The nanobody covered a stretch of β-strands on a bacterial DUF5619 domain-containing protein, along with a neighbouring helical segment and an acidic loop. All structures and binding changes described here came from a model's predictions, and none was measured experimentally.

Target: MTLYHIHLVMARNKEFPEGNVHRGYDIHAPLDADGHLDKAAWEKSPSSSTVMRFWDGERSALGYLVHHPKGGWAFDYDPADADDDETGFRLSSHIFKQGEYISIRDHGEDELHTFVIDAVTQVN

Starting nanobody: EVQLVESGGGLVQPGGSLTLSCAASGSTSGINIMAWYRQAPGKKRELVAGITIEGNPFYMDSVKGRFTISRDNAKNSVYLQMNSLRAEDTAVYYCAAYRLDDSGSRSYYWGQGTLVTVSS

Computed backbone of the complex, before any changes:
């Protein structure tokens, strides 16, 4: 399977008018030829797809990128802290390309944050 | 199950160096992510660095350029080289492993912790 490193940084918003490169995600995931998340490749080896949230220390977390049967990709962090899980809106149809925007819902804070794809790099 | 055993903590002067080690044993299949966390007195446990089975590292901003995480998959071990240590790096450091098996079951494992004290 072909894995890509996808680097997301917080997009411009009211709190951070220039965005925030210290808040975001490092995702390792399979992409198909069109740049979408490759669900079939993920199904063959779910533990190969990872996410690291970097959020100025305290809210930083490590987990897996998972797909749920009822639809949608999610970031699945420490099982003992289920409130820390996050979901990506419409990631199944999204093209992962530098400069694209991704919205992620923080279930613990019930907030929708927008990130820009800073880099997409093949890692294997 | 999985057991994680840390070593390498101790007392060091500011600007000094330490290497932390963590060995995983037991049922380690399905572990991709291994990581170091730390917890200072009165603070929440925070992620310091993580590394995937493919060797892709992640660091919190305050340790970038000073800390290096690496792993030896044959030994099921992860290492944290800590250079240019500062007083604010004083904490108990925990090794962690996050397993996701083929059935979708997930488990998070913690070591016992190793104390790092940076003091003049």
């Amino acid at each position: 399977m072909t894995l890509y490193h996808i680097h997301l940084v917080m997009a411009r918003n009211k709190e951070f008018p220039e965005g925030n490169v210290h808040r975001g995600y490092d995702i390792h995931a399979p992409l198909d030829a069109d740049g979408h998340l490759d669900k079939a490749a993920w199904e063959k080896s779910p533990s190969s797809s990872t996410v690291m949230r970097f959020w100025d220390g305290e809210r930083s977390a490590l987990g897996y990128l998972v797909h749920h049967p009822k639809g949608g990709w999610a970031f699945d962090y420490d099982p003992a802290d289920a409130d820390d899980d996050e979901t990506g809106f419409r990631l199944s149809s999204h093209i992962f390309k530098q400069g694209e925007y991704i919205s992620i819902r923080d279930h613990g804070e019930d907030e929708l944050h927008t990130f820009v794809i800073d880099a997409v790099t093949q890692v294997n | 199950e999985v057991q994680l055993v840390e070593s390498g903590g101790g007392l060091v002067q500011p600007g000094g160096s330490l290497t932390l080690s963590c060995a995983a044993s037991g049922s380690t299949s399905g572990i991709n992510i291994m990581a170091w966390y730390r917890q200072a007195p009165g603070k929440k446990r925070e992620l310091v660095a993580g590394i995937t089975i493919e060797g892709n590292p992640f660091y919190m901003d305050s340790v970038k350029g000073r800390f290096t995480i690496s792993r030896d998959n044959a030994k099921n071990s992860v290492y944290l080289q800590m250079n240019s240590l500062r007083a604010e790096d004083t904490a108990v450091y925990y090794c962690a492993a996050y397993r996701l098996d083929d059935s979708g079951s997930r488990s998070y494992y913690w070591g016992q912790g190793t104390l790092v004290t940076v003091s003049s």

Residues are numbered sequentially along each chain, not by an antibody scheme. At the start, binder N32, I33, Y98 and L100 gathered around target Y64. Framework L47 lay against target S60 to L62, CDR2 met target H28, T50 and M52, and CDR3 reached the target loop from D76 to P79.

## Variant 1: N32D/Y108R

N32D/Y108R left predicted binding about the same, so the starting design remained the baseline. In CDR1, D32 still touched target S47 but lacked the asparagine's hydrogen bonds. In CDR3, R108 traded the tyrosine's packing against target D78 and P79 for a salt bridge to D78. Gains and losses may have cancelled.

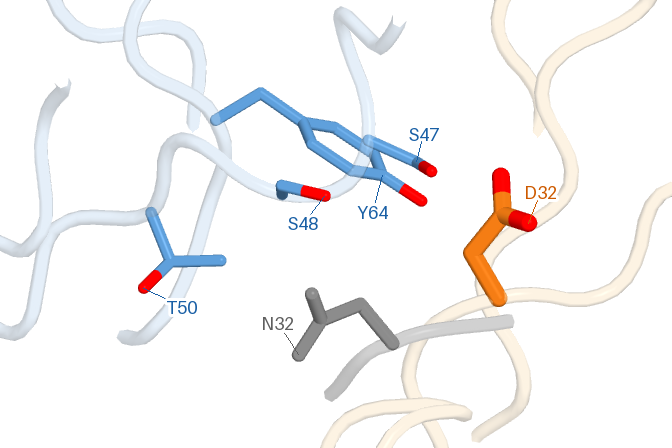
N32D beside target S47 and Y64, with the old side chain gray, the new one orange and target residues blue. Dashes in these pictures mark polar contacts in a single prediction; the text follows the consensus of the predictions, so the two can differ.

## Variant 2: E54L/D102I

E54L/D102I was predicted to bind worse and was dropped. Both acidic residues, in CDR2 and CDR3, had only grazed the target. L54 merely brushed target L3, and I102 found no lasting partner. The contacts do not explain the decline, though leaving hydrophobic groups exposed may have contributed.

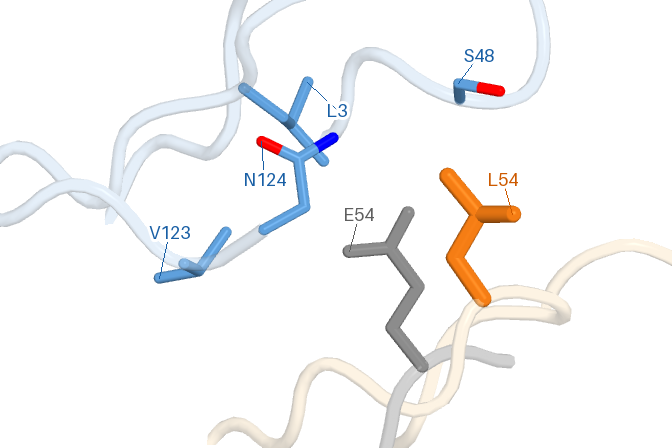
E54L near target L3 and N124.

## Variant 3: N32D/F58N/Y98M/R106N

With N32D/F58N/Y98M/R106N, the modelled interaction got stronger, and this became the baseline. Binder D32 hydrogen-bonded to target S47 and Y64, whose hydroxyls suit a carboxylate, while N58 in CDR2 kept the contact with target M52.

In CDR3, M98 gave up the tyrosine's hydrogen bonds to target D76 and Y77 and settled against L62 and Y64, a fitting place for a flexible nonpolar chain. Binder N106 replaced a salt bridge to target D76 with a hydrogen bond to the Y77 backbone. Framework Y37 and L47 also gained hydrogen bonds. The smaller residues may have let the nanobody sit closer, but none can take sole credit.

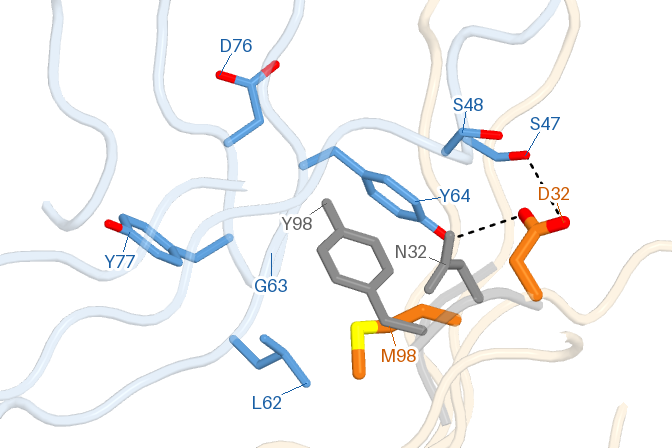
Y98M and N32D with target S47, L62, Y64, D76 and Y77.

## Variant 4: T52D/E54D/R99Y/Y108R

T52D/E54D/R99Y/Y108R was far less likely to bind, by the model, and was discarded. In the baseline, binder T52 and E54 had made little contact, R99 had bonded to target Y64 through its backbone, and Y108 had rested on target Y77 to P79 while bonding to the L62 backbone. Losing that tyrosine is a plausible cause, but the variant could not be placed reliably enough to show new contacts.

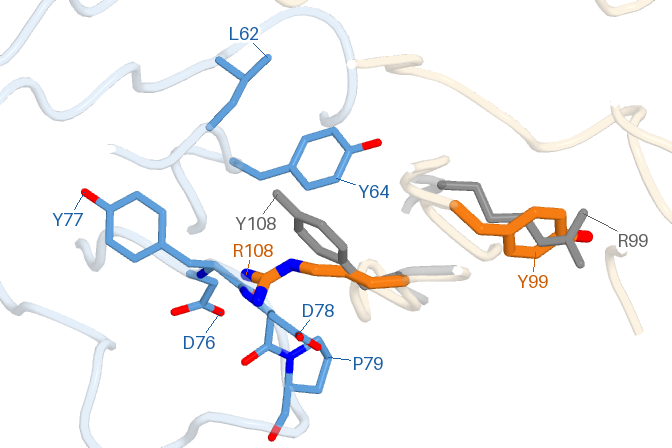
Y108R and R99Y laid onto the earlier design's pose, near target L62, Y64 and D78.

## Variant 5: D32S/N58D/Y59S/N106G

D32S/N58D/Y59S/N106G made little difference to predicted binding, and the baseline stood. Binder S32 kept a hydrogen bond to target Y64. D58 still touched target M52 but sat near the like charge of D26, and binder S59 stayed peripheral. G106 lost the asparagine's contacts with target Y64, Y77 and P79, suggesting that these were dispensable here.

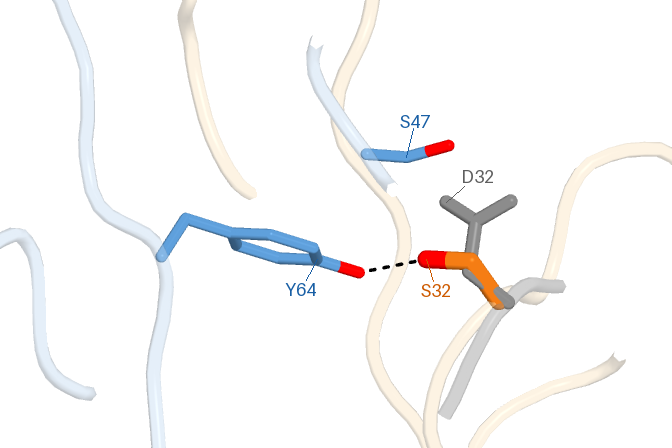
D32S next to target S47 and Y64.

## Variant 6: D32T/L100E

The modelled interaction became much weaker with D32T/L100E, which was not kept. Binder T32 held on to target Y64 but lost S47. In CDR3, L100 had nestled among target P46, S47, Y64 and V66, whereas E100 made no stable contact. This largely nonpolar patch probably could not repay the cost of stripping water from a charge, although D32T may have shared the blame.

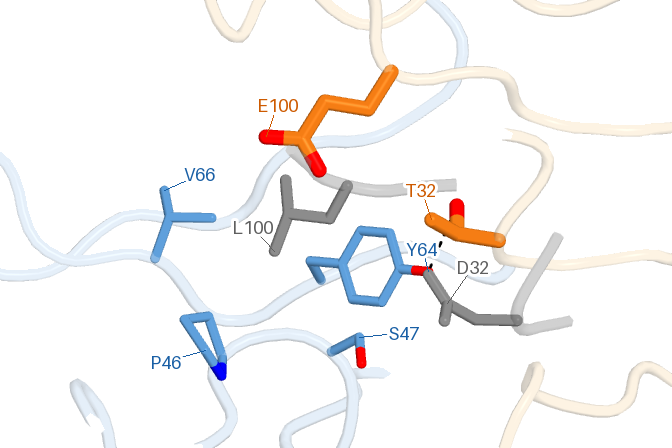
D32T and L100E with target P46, S47, Y64 and V66.

## Variant 7: N58E/R99H

N58E/R99H was predicted to bind better, and both mutations were carried forward. The longer E58 reached target H28 with a hydrogen bond while staying against M52. Binder H99 made the same backbone bond to target Y64 as arginine had. The new H28 bond may have helped, but the mutations were not tested separately.

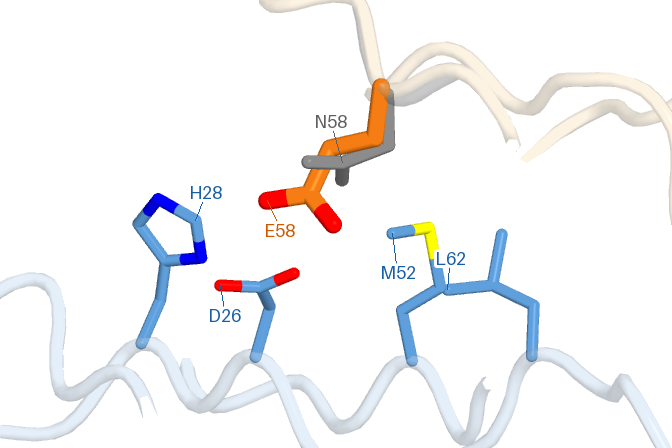
N58E among target D26, H28 and M52.

## Variant 8: M98I/Y108R

By the model, M98I/Y108R made binding far less likely, leaving variant 7 as the baseline. The branched I98 retained target Y64 but no longer reached L62. Binder R108 formed a salt bridge with target D78 while losing the tyrosine's contacts with L62, Y77 and P79. Framework Y37 also let go of target A61 and L62. A charge pair apparently could not make up for these losses.

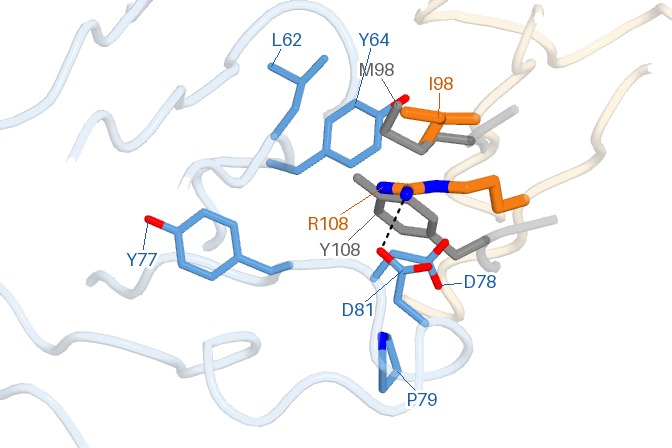
Y108R and M98I with target L62, Y64, Y77, D78 and P79.

## Variant 9: L100Y/Y108R

L100Y/Y108R greatly weakened the modelled interaction and was set aside. Binder Y100 touched the same target residues as leucine had, but R108 only skimmed target D78, and framework Y37 again lost its hold. The contacts point toward position 108, without clearing the bulkier Y100. Y108R had been tolerated in variant 1, perhaps because the tyrosine did less in the starting design.

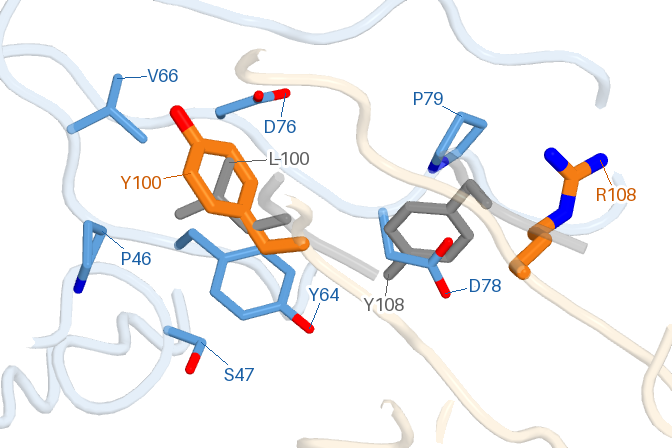
L100Y and Y108R near target P46, Y64, V66 and D78.

## Variant 10: D32Y/Y59F

D32Y/Y59F was predicted to bind much worse, so the baseline held. Binder Y32 leaned on target S47 without the aspartate's hydrogen bonds to S47 and Y64, and binder L100 slipped off target V66. Position 59 hardly met the target before or after, making the large ring at 32 the likelier cause.

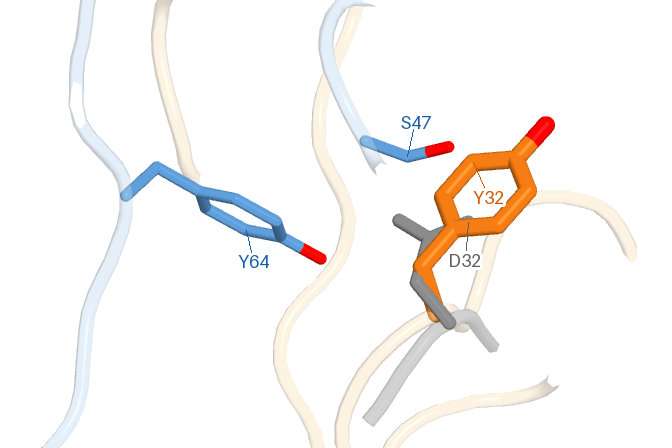
D32Y beside target S47 and Y64.

## Variant 11: N56I/E58N

N56I/E58N was more likely to bind, by the model, and became the baseline. In CDR2, N56 had lacked a steady partner, whereas I56 lay against target H28 and V123. Returning to N58 gave up the hydrogen bond to target H28 but preserved contact with M52, and binder E54 gained a bond to target S48. The new nonpolar packing plausibly outweighed the lost bond.

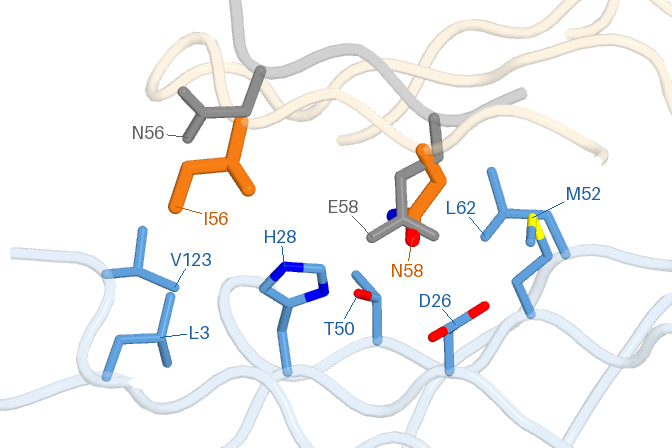
E58N and N56I with target H28, M52 and V123.

## Variant 12: N58T/L100M

With N58T/L100M, the modelled interaction was far weaker, and neither mutation was retained. Binder T58 still touched target M52, while M100 kept most of leucine's contacts but missed target V66. Framework Y37 and W110 lost contacts with target A61 and D78, respectively. Leucine's branched shape may fit better, though these modest changes only partly explain so large a drop.

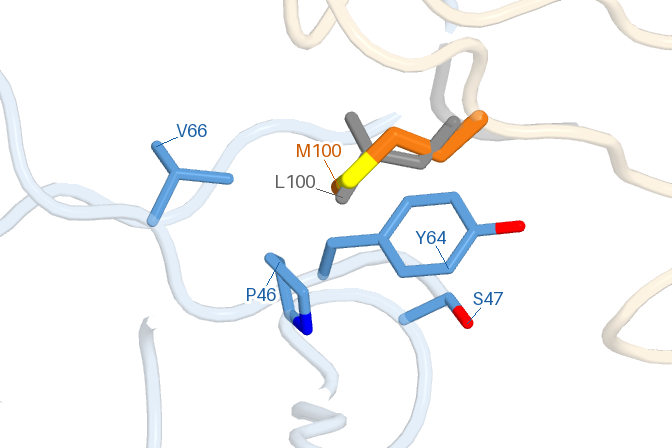
L100M among target P46, S47, Y64 and V66.

## Variant 13: D32E/N58R

Predicted binding was much worse for D32E/N58R, which was dropped. The longer E32 kept target S47 but lost Y64. Binder R58 spread across target D26, H28 and M52 and bonded to T50, yet neighbouring binder I56 lost its packing against target H28 and V123. A residue can gain contacts while the interface around it loses them.

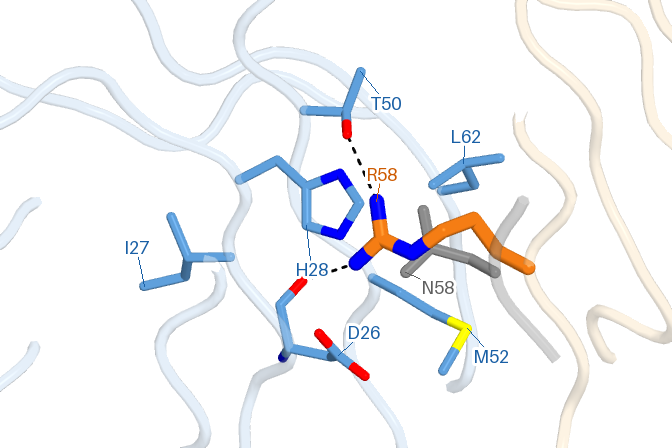
N58R with target D26, H28, T50 and M52.

## Variant 14: E54D/N58Y

E54D/N58Y was about as likely to bind as the baseline, by the model, and was not adopted. Binder D54 preserved the bond to target S48. Y58 packed broadly across the target strands and hydrogen-bonded to H28 and T50. Meanwhile binder Y37 lost target A61 and L62, and binder N106 lost target P79, possibly offsetting the gain.

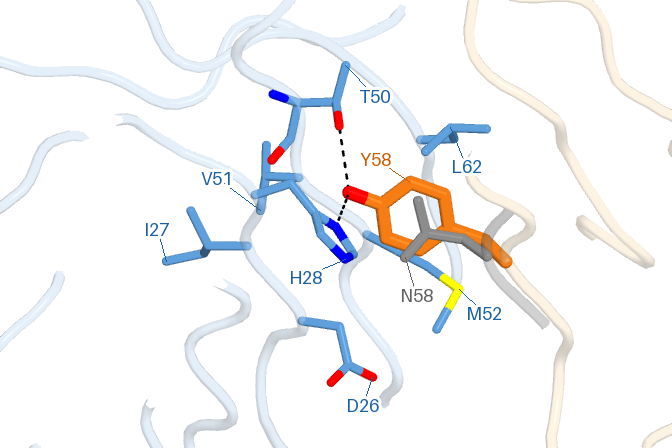
N58Y with target D26, H28, T50, M52 and L62.

## Variant 15: D32L/Y59T/N106I/Y108F

D32L/Y59T/N106I/Y108F was predicted to bind far worse and was discarded. Apart from the peripheral change at 59, it removed polar groups from binder residues that had hydrogen-bonded to target S47, Y64 and the backbones of Y77 and L62. Their combined loss is a reasonable explanation, but the model found no dependable arrangement to inspect.

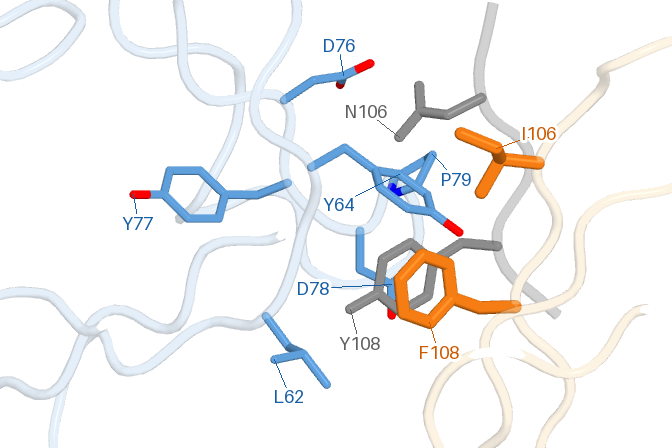
Y108F and N106I near target L62, Y64, Y77 and P79.

## The final design

Variant 11 was the best overall and was predicted to bind far better than the start. It carried N32D/N56I/F58N/Y98M/R99H/R106N.

Final nanobody: EVQLVESGGGLVQPGGSLTLSCAASGSTSGIDIMAWYRQAPGKKRELVAGITIEGIPNYMDSVKGRFTISRDNAKNSVYLQMNSLRAEDTAVYYCAAMHLDDSGSNSYYWGQGTLVTVSS

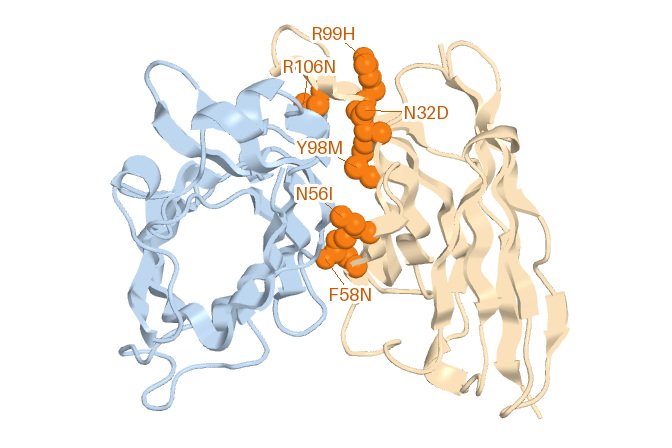
The final complex, with the target pale blue, the binder pale orange and side chains that differ from the start as orange spheres.

The predictions favored a binder built around target Y64. That meant a small polar residue at binder position 32, such as aspartate or serine, methionine at 98 reaching target L62, and leucine at 100 against target P46 and V66. Binder Y108 linked the target's L62 backbone to its acidic loop, with framework Y37 and L47 also holding the stretch around L62. In CDR2, the predictions favored nonpolar isoleucine at 56, while 58 accepted several side chains against target M52.

They argued against long or bulky residues at 32, replacing L100, trading Y108 for arginine in the improved interface, and removing several hydrogen-bonding groups at once. Because every variant combined mutations, these preferences at single positions remain inferences.